The target is an SCP2 sterol-binding domain-containing protein from a Pseudomonadota bacterium.

Target sequence: MAERPKPPADITPDDFYLKWLPEQAAAAPDQAAKLKGINAVIQIVLTGEGGGEYYMTIEDGKFSTAKGKAASPKLTITQSVPDWRAINAGTLNPQMAFMSGKLKISGDMSLAMKLGSIMGG

Starting minibinder: EEEEEEEDDGNPVIRQLMIITLVAFLALLREASGETRERVKRAFRRFLRFYRRYFGSEEVEEAAEAILEALEEQ

Folding the sequences together gives this model.
Amino acid sequence: MAERPKPPADITPDDFYLKWLPEQAAAAPDQAAKLKGINAVIQIVLTGEGGGEYYMTIEDGKFSTAKGKAASPKLTITQSVPDWRAINAGTLNPQMAFMSGKLKISGDMSLAMKLGSIMGG
Amino acid sequence: EEEEEEEDDGNPVIRQLMIITLVAFLALLREASGETRERVKRAFRRFLRFYRRYFGSEEVEEAAEAILEALEEQ
């Protein structure tokens, strides 16, 4: 089938969150319209070597990222760099990572209800 | 007949959000009980249809459905 855009396999978290994802959003502005109605800041914490803290901001379909800690994120996702790579590569299922404790989530999980409704119609 | 939401080449930003949404639903289901759990389960099932339709991956949907079924035993 058609190939989805994929980052380099060895992309750093900095390059992924601060360069690659924003470039993908800018390259597909009609896909970004699917984010209308979402207003959220999502904190990402990657532990271990090469890791760091990043947050993604969605403001009525506008997507941006920054390095560091957000003041009041709706959700915080914590995972190690190796697990993060495996999930992005499709070799580790996100549900399995959560069930085994490799991926942690905290904050206002009710955001899932809104995200699921908006993205699923 | 005209459905235009059948794009199977996922936007990477949307893919990140879908992973987060999936995990957040699982976290909600683990904690929820009573009426809240039933509402979350219904929303999760709706999301799973989008997840499958967007990615075209039956394996991911089947795994998520198996988890949902196991949670119903609780």

Every structure and outcome here is computed, not measured.

## Candidate 1

Binder loop residue D8 makes no steady contact; in helix 1, F25 touches target A112/M113, L28 touches M109/M113, and R30 touches F98/M99. Is D8E/F25E/L28P/R30K favourable for binding?

Prediction: No, strongly unfavourable. No reliable pose emerges. A charge against nonpolar residues and a proline inside a helix are both plausible causes.

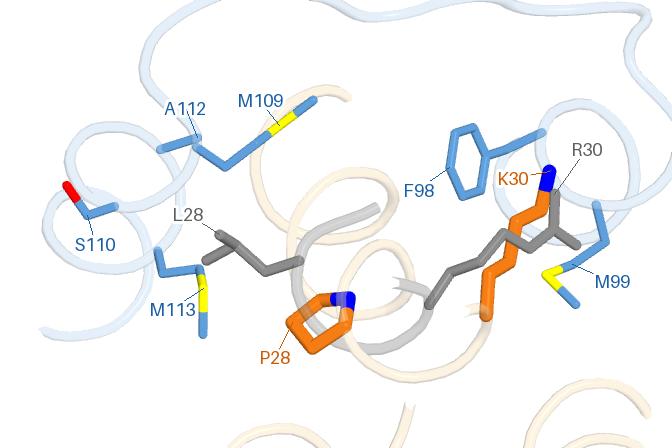
R30K and L28P near target F98, M99, M109 and M113, with old side chains gray, new ones orange and target residues blue. In every panel, a dashed line is a polar contact in that particular model; the description keeps to bonds found in a majority of the models.

## Candidate 2

In binder helix 1, P12 meets target P5/W20/Q24, L17 meets M119, and F25 meets A112/M113. Will P12E/L17F/F25M loosen binding?

Prediction: No, it stays about as tight. E12 forms a salt bridge with target R4, F17 reaches target L35/M56/I58/F63, and M25 preserves the old contacts. Staying nonpolar may make the latter two tolerable.

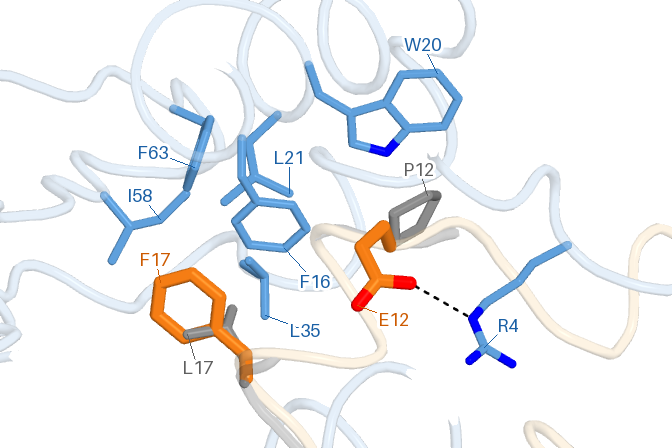
L17F and P12E near target R4, W20, L35 and F63.

## Candidate 3

Binder Q16 hydrogen-bonds to target N88, I20 touches I42/I77, L26 touches Q95/F98, and helix 2's F47 grazes G116. What does Q16A/I20Y/L26Y/F47E do to engagement?

Prediction: Probably much weaker engagement. The model finds no convincing pose. Alanine cannot keep that hydrogen bond, and the other replacements add polar groups, but their effects cannot be separated.

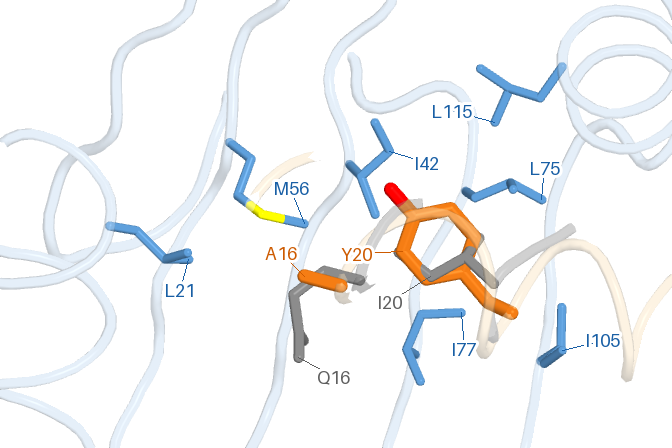
I20Y and Q16A near target L21, I42 and I77.

## Candidate 4

Binder R15 lies near the like-charged target R4, L22 touches Q95, V23 nestles among P94/F98/L103/I105, and F47 brushes G116. Does R15M/L22F/V23A/F47Y help binding?

Prediction: No, it is unfavourable. F22 still meets target Q95 and Y47 rests on G116, but A23 retains only I105. An underfilled hydrophobic pocket may be the cost.

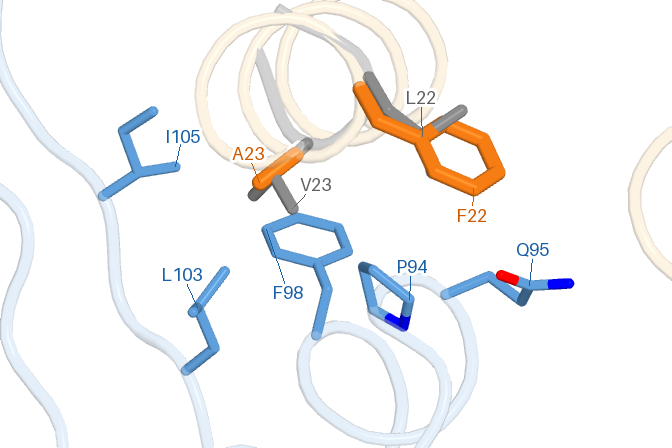
V23A and L22F near target P94, Q95, F98 and I105.

## Candidate 5

Binder loop residue G10 grazes target R4/P5, M18 touches M119, helix 2's V40 skims M113, and helix 3's A66 has no steady partner. Is the target held less tightly after G10R/M18A/V40I/A66L?

Prediction: No, about equally tightly. R10 hydrogen-bonds to target A2's backbone and I40 settles against M113, while A18 nearly loses M119. Gains and losses may cancel.

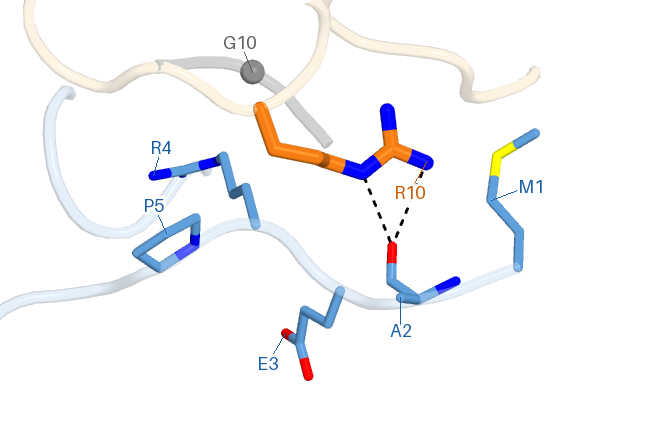
G10R near target A2, E3 and R4.

## Candidate 6

Binder loop residue E5 has no steady partner, R15 neighbours target R4, F25 touches A112/M113, and A27 touches F98/M109. How does E5D/R15V/F25W/A27E affect engagement?

Prediction: Probably weaker engagement. W25 adds a hydrogen bond to target A112's backbone, but V15 has no lasting contact. E27 puts a carboxylate against target F98/I105/M109, where shedding its water is likely costly.

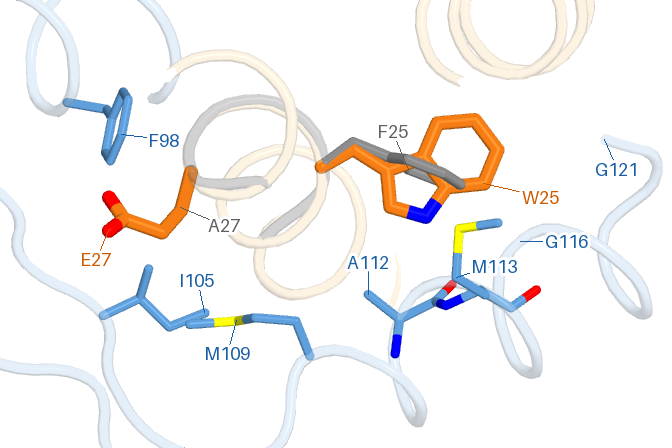
F25W and A27E near target F98, I105, M109 and A112.

## Candidate 7

Binder L17 rests on target M119, I20 on I42/I77, and helix 2's A43 on M113. Would L17D/I20R/A43V favour binding?

Prediction: No, it is very unfavourable. No dependable pose is found, plausibly because two charges land on a hydrophobic surface.

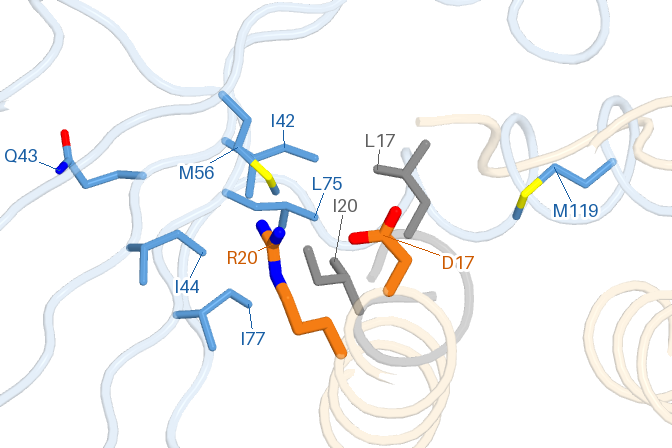
I20R and L17D, overlaid on the earlier design's pose, near target I42, I77 and M119.

## Candidate 8

Binder D8 and helix 2's F55 lack steady contacts, G10 grazes target R4/P5, and helix 3's A63 touches Q95. Does D8S/G10R/F55E/A63T weaken the hold?

Prediction: No, it tightens, and all four replacements enter the working design. R10 bonds to target A2's backbone, E55 forms a salt bridge with R4, and T63 adds M96. G10R also appeared in the neutral candidate 5, so it may need its companions; E55 could offset the clustered positive charge.

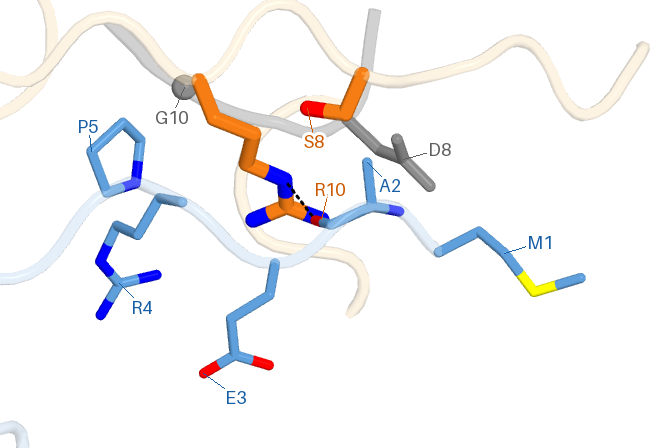
G10R and D8S near target A2, E3 and R4.

## Candidate 9

In the working design, R15 hydrogen-bonds to the target backbone at I87/N88. Binder A24 touches target A112, helix 2's F50 touches M119/G120, and helix 3's L71 brushes M99. What follows for engagement from R15N/A24H/F50I/L71F?

Prediction: Probably weaker engagement. N15 loses both backbone bonds, perhaps being too short, and H24 sets a polar ring against target L75/I105. Either could contribute.

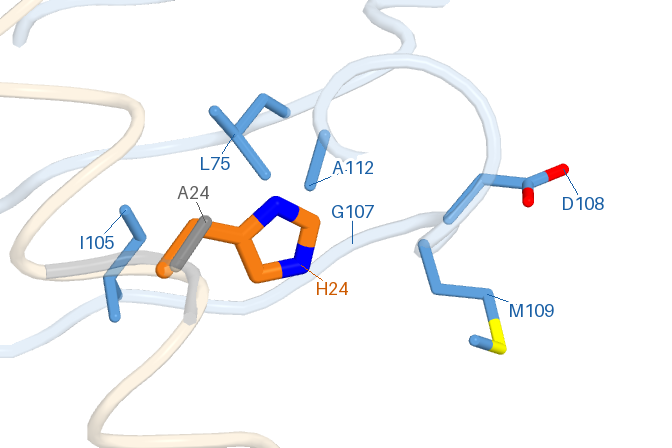
A24H near target L75, I105 and A112.

## Candidate 10

Binder V13 touches target A25/F63; in helix 3, T63 touches Q95/M96 and A64 skims Q95. Is V13A/T63I/A64P a favourable change?

Prediction: No, unfavourable. A13 loses target A25, I63 loses M96, and binder V60's backbone bond to target Q95 disappears. Proline may distort helix 3.

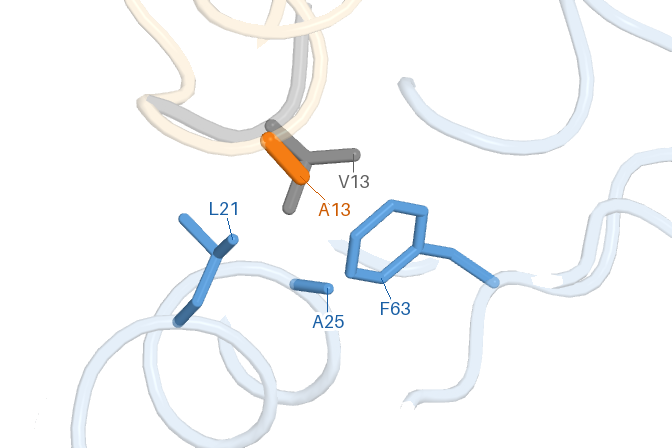
V13A near target L21, A25 and F63.

## Candidate 11

Binder R15 bonds to target I87/N88, L22 and V60 both meet Q95, and V23 fills the pocket beside F98. Will binding be looser with R15L/L22Y/V23A/V60A?

Prediction: Yes, looser. L15 cannot make arginine's hydrogen bonds, A60 lets go of target Q95, and A23 again keeps only I105. Candidate 4 also changed positions 15, 22 and 23, so they remain entangled.

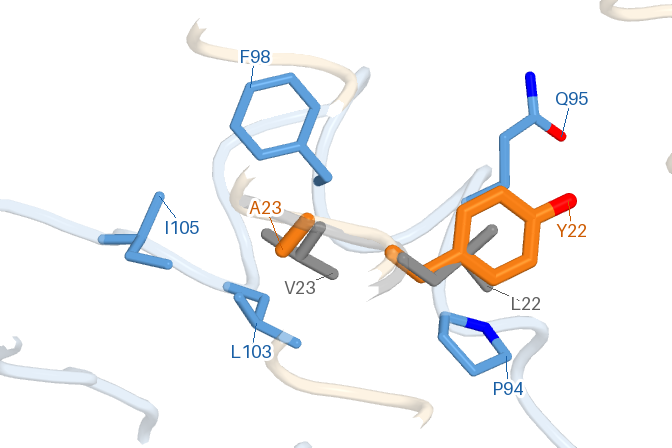
V23A and L22Y near target P94, Q95, F98 and I105.

## Candidate 12

Binder R10 bonds to target A2, P12 touches P5/W20/Q24, L17 now touches L35/I58/M119, and A64 grazes Q95. What should R10E/P12L/L17N/A64K do to engagement?

Prediction: Probably far weaker engagement, with no trustworthy pose. As in candidate 7, a polar residue at binder position 17 is a suspect, since phenylalanine was tolerated there.

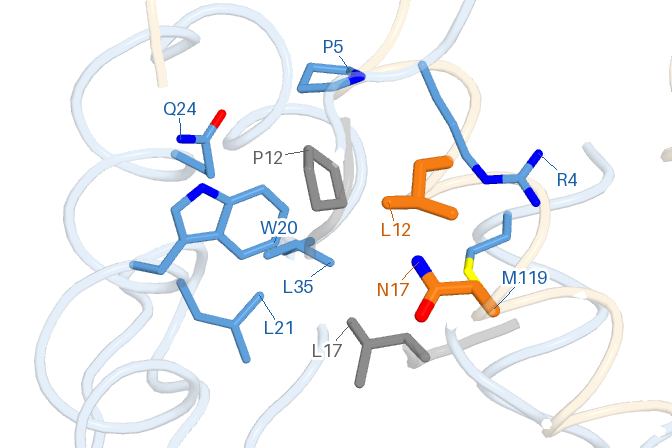
L17N and P12L, overlaid on the earlier design's pose, near target P5, W20, L35 and M119.

## Candidate 13

Binder R10 bonds to target A2, Q16 bonds to N88 while touching F16/L21, and V23 occupies its hydrophobic pocket. Does binding benefit from R10K/Q16N/V23S?

Prediction: No, it suffers. K10 keeps the backbone bond, but the shorter N16 loses target N88 and S23 holds only I105. Both positions seem to need their reach.

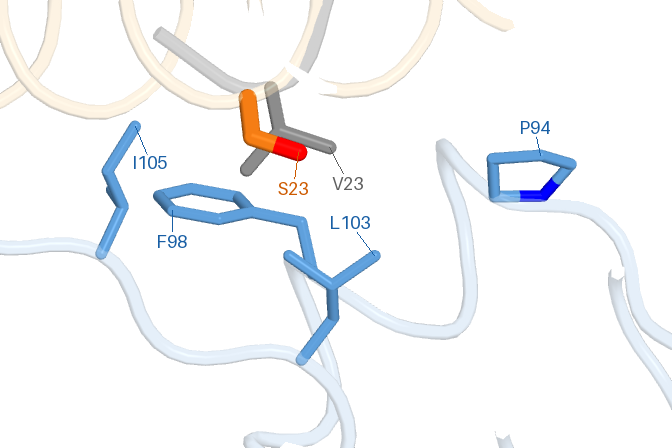
V23S near target P94, F98, L103 and I105.

## Candidate 14

Binder V13 meets target A25/F63, Q16 bonds to N88, and I20 meets I42/I77. Is the target bound less tightly after V13F/Q16W/I20Y?

Prediction: Yes, less tightly. F13 adds target Q24/L35 and Y20 hydrogen-bonds to target Y17, yet W16 makes no bond to N88 and binder R15 loses its backbone bonds. The rings may displace this polar network.

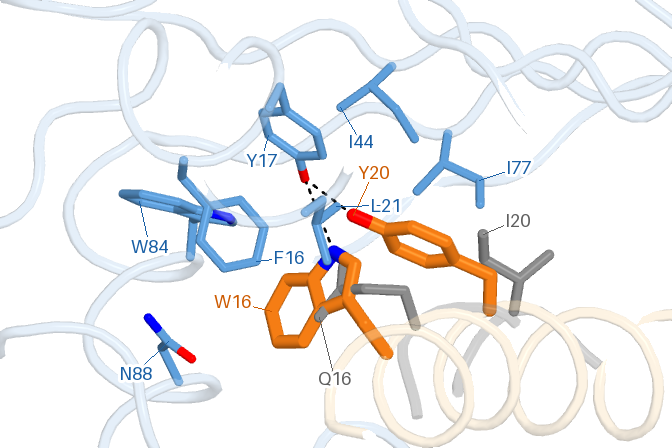
Q16W and I20Y near target F16, Y17, I77 and N88.

## Candidate 15

Binder F25 touches target A112/M113; in helix 3, V60 bonds through its backbone to Q95, which A64 skims. How does engagement respond to F25Y/V60I/A64G?

Prediction: Probably stronger engagement, and all three replacements join the working design. Y25 keeps the same partners, I60 adds packing against target P94/Q95, and binder E59 and T63 gain hydrogen bonds to target N93. Helix 3 may sit more snugly, though no single replacement can be credited.

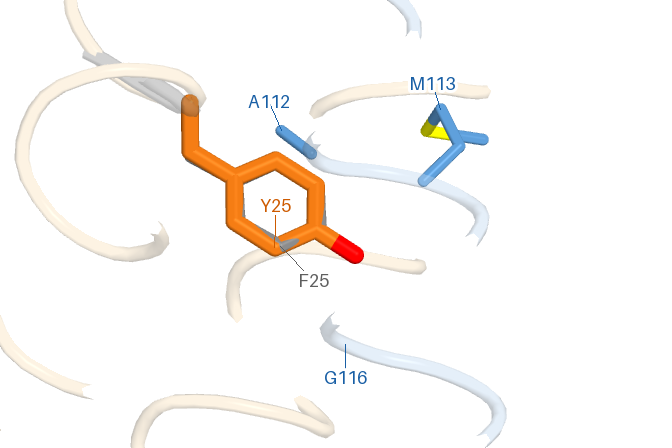
F25Y near target A112, M113 and G116.

## Candidate 16

Binder I20 touches target I42/I77, A24 touches A112, and E55 pairs with R4. Is I20W/A24M/E55W favourable?

Prediction: Neutral, so the working design stands. W20 adds target I44/M56 and M24 reaches L75/I105/M109/L111, so there is evidently room. Losing the salt bridge and binder R15's bond to target N88 may offset that packing.

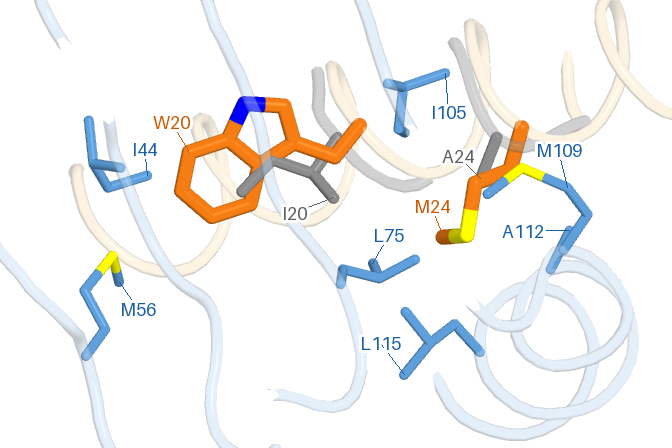
I20W and A24M near target I44, M56, L75 and I105.

## What the predictions favour

The best design is candidate 15, which carries D8S/G10R/F25Y/F55E/V60I/A63T/A64G and is predicted to bind far better than the start.

Final sequence: EEEEEEESDRNPVIRQLMIITLVAYLALLREASGETRERVKRAFRRFLRFYRRYEGSEEIEETGEAILEALEEQ

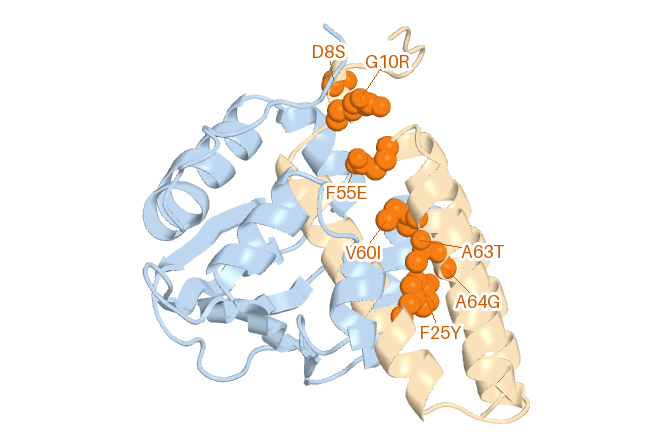
The final complex, with the target pale blue, the binder pale orange and changed side chains as orange spheres.

Binder helix 1 carries most of the interface, and the predictions favour hydrophobic side chains at 13, 17, 20, 23, 27 and 28. Valine suits 23, against target P94/F98/L103/I105; every candidate shrinking it fares worse. Larger nonpolar residues seem tolerated at 17, 20 and 24, without net gain. Tyrosine, phenylalanine or methionine suits 25, beside target A112/M113.

Around that core, the predictions favour keeping binder R15 and Q16 for hydrogen bonds near target N88. The best design also sets R10 and E55 by target R4, and E59, I60 and T63 along target N93 to M96.

They disfavour charged or polar side chains at binder positions 17, 20 and 27, a charge at 25, and prolines at 28 or 64. Because replacements always come in groups, each preference is an inference, and extra contacts alone do not ensure better predicted binding.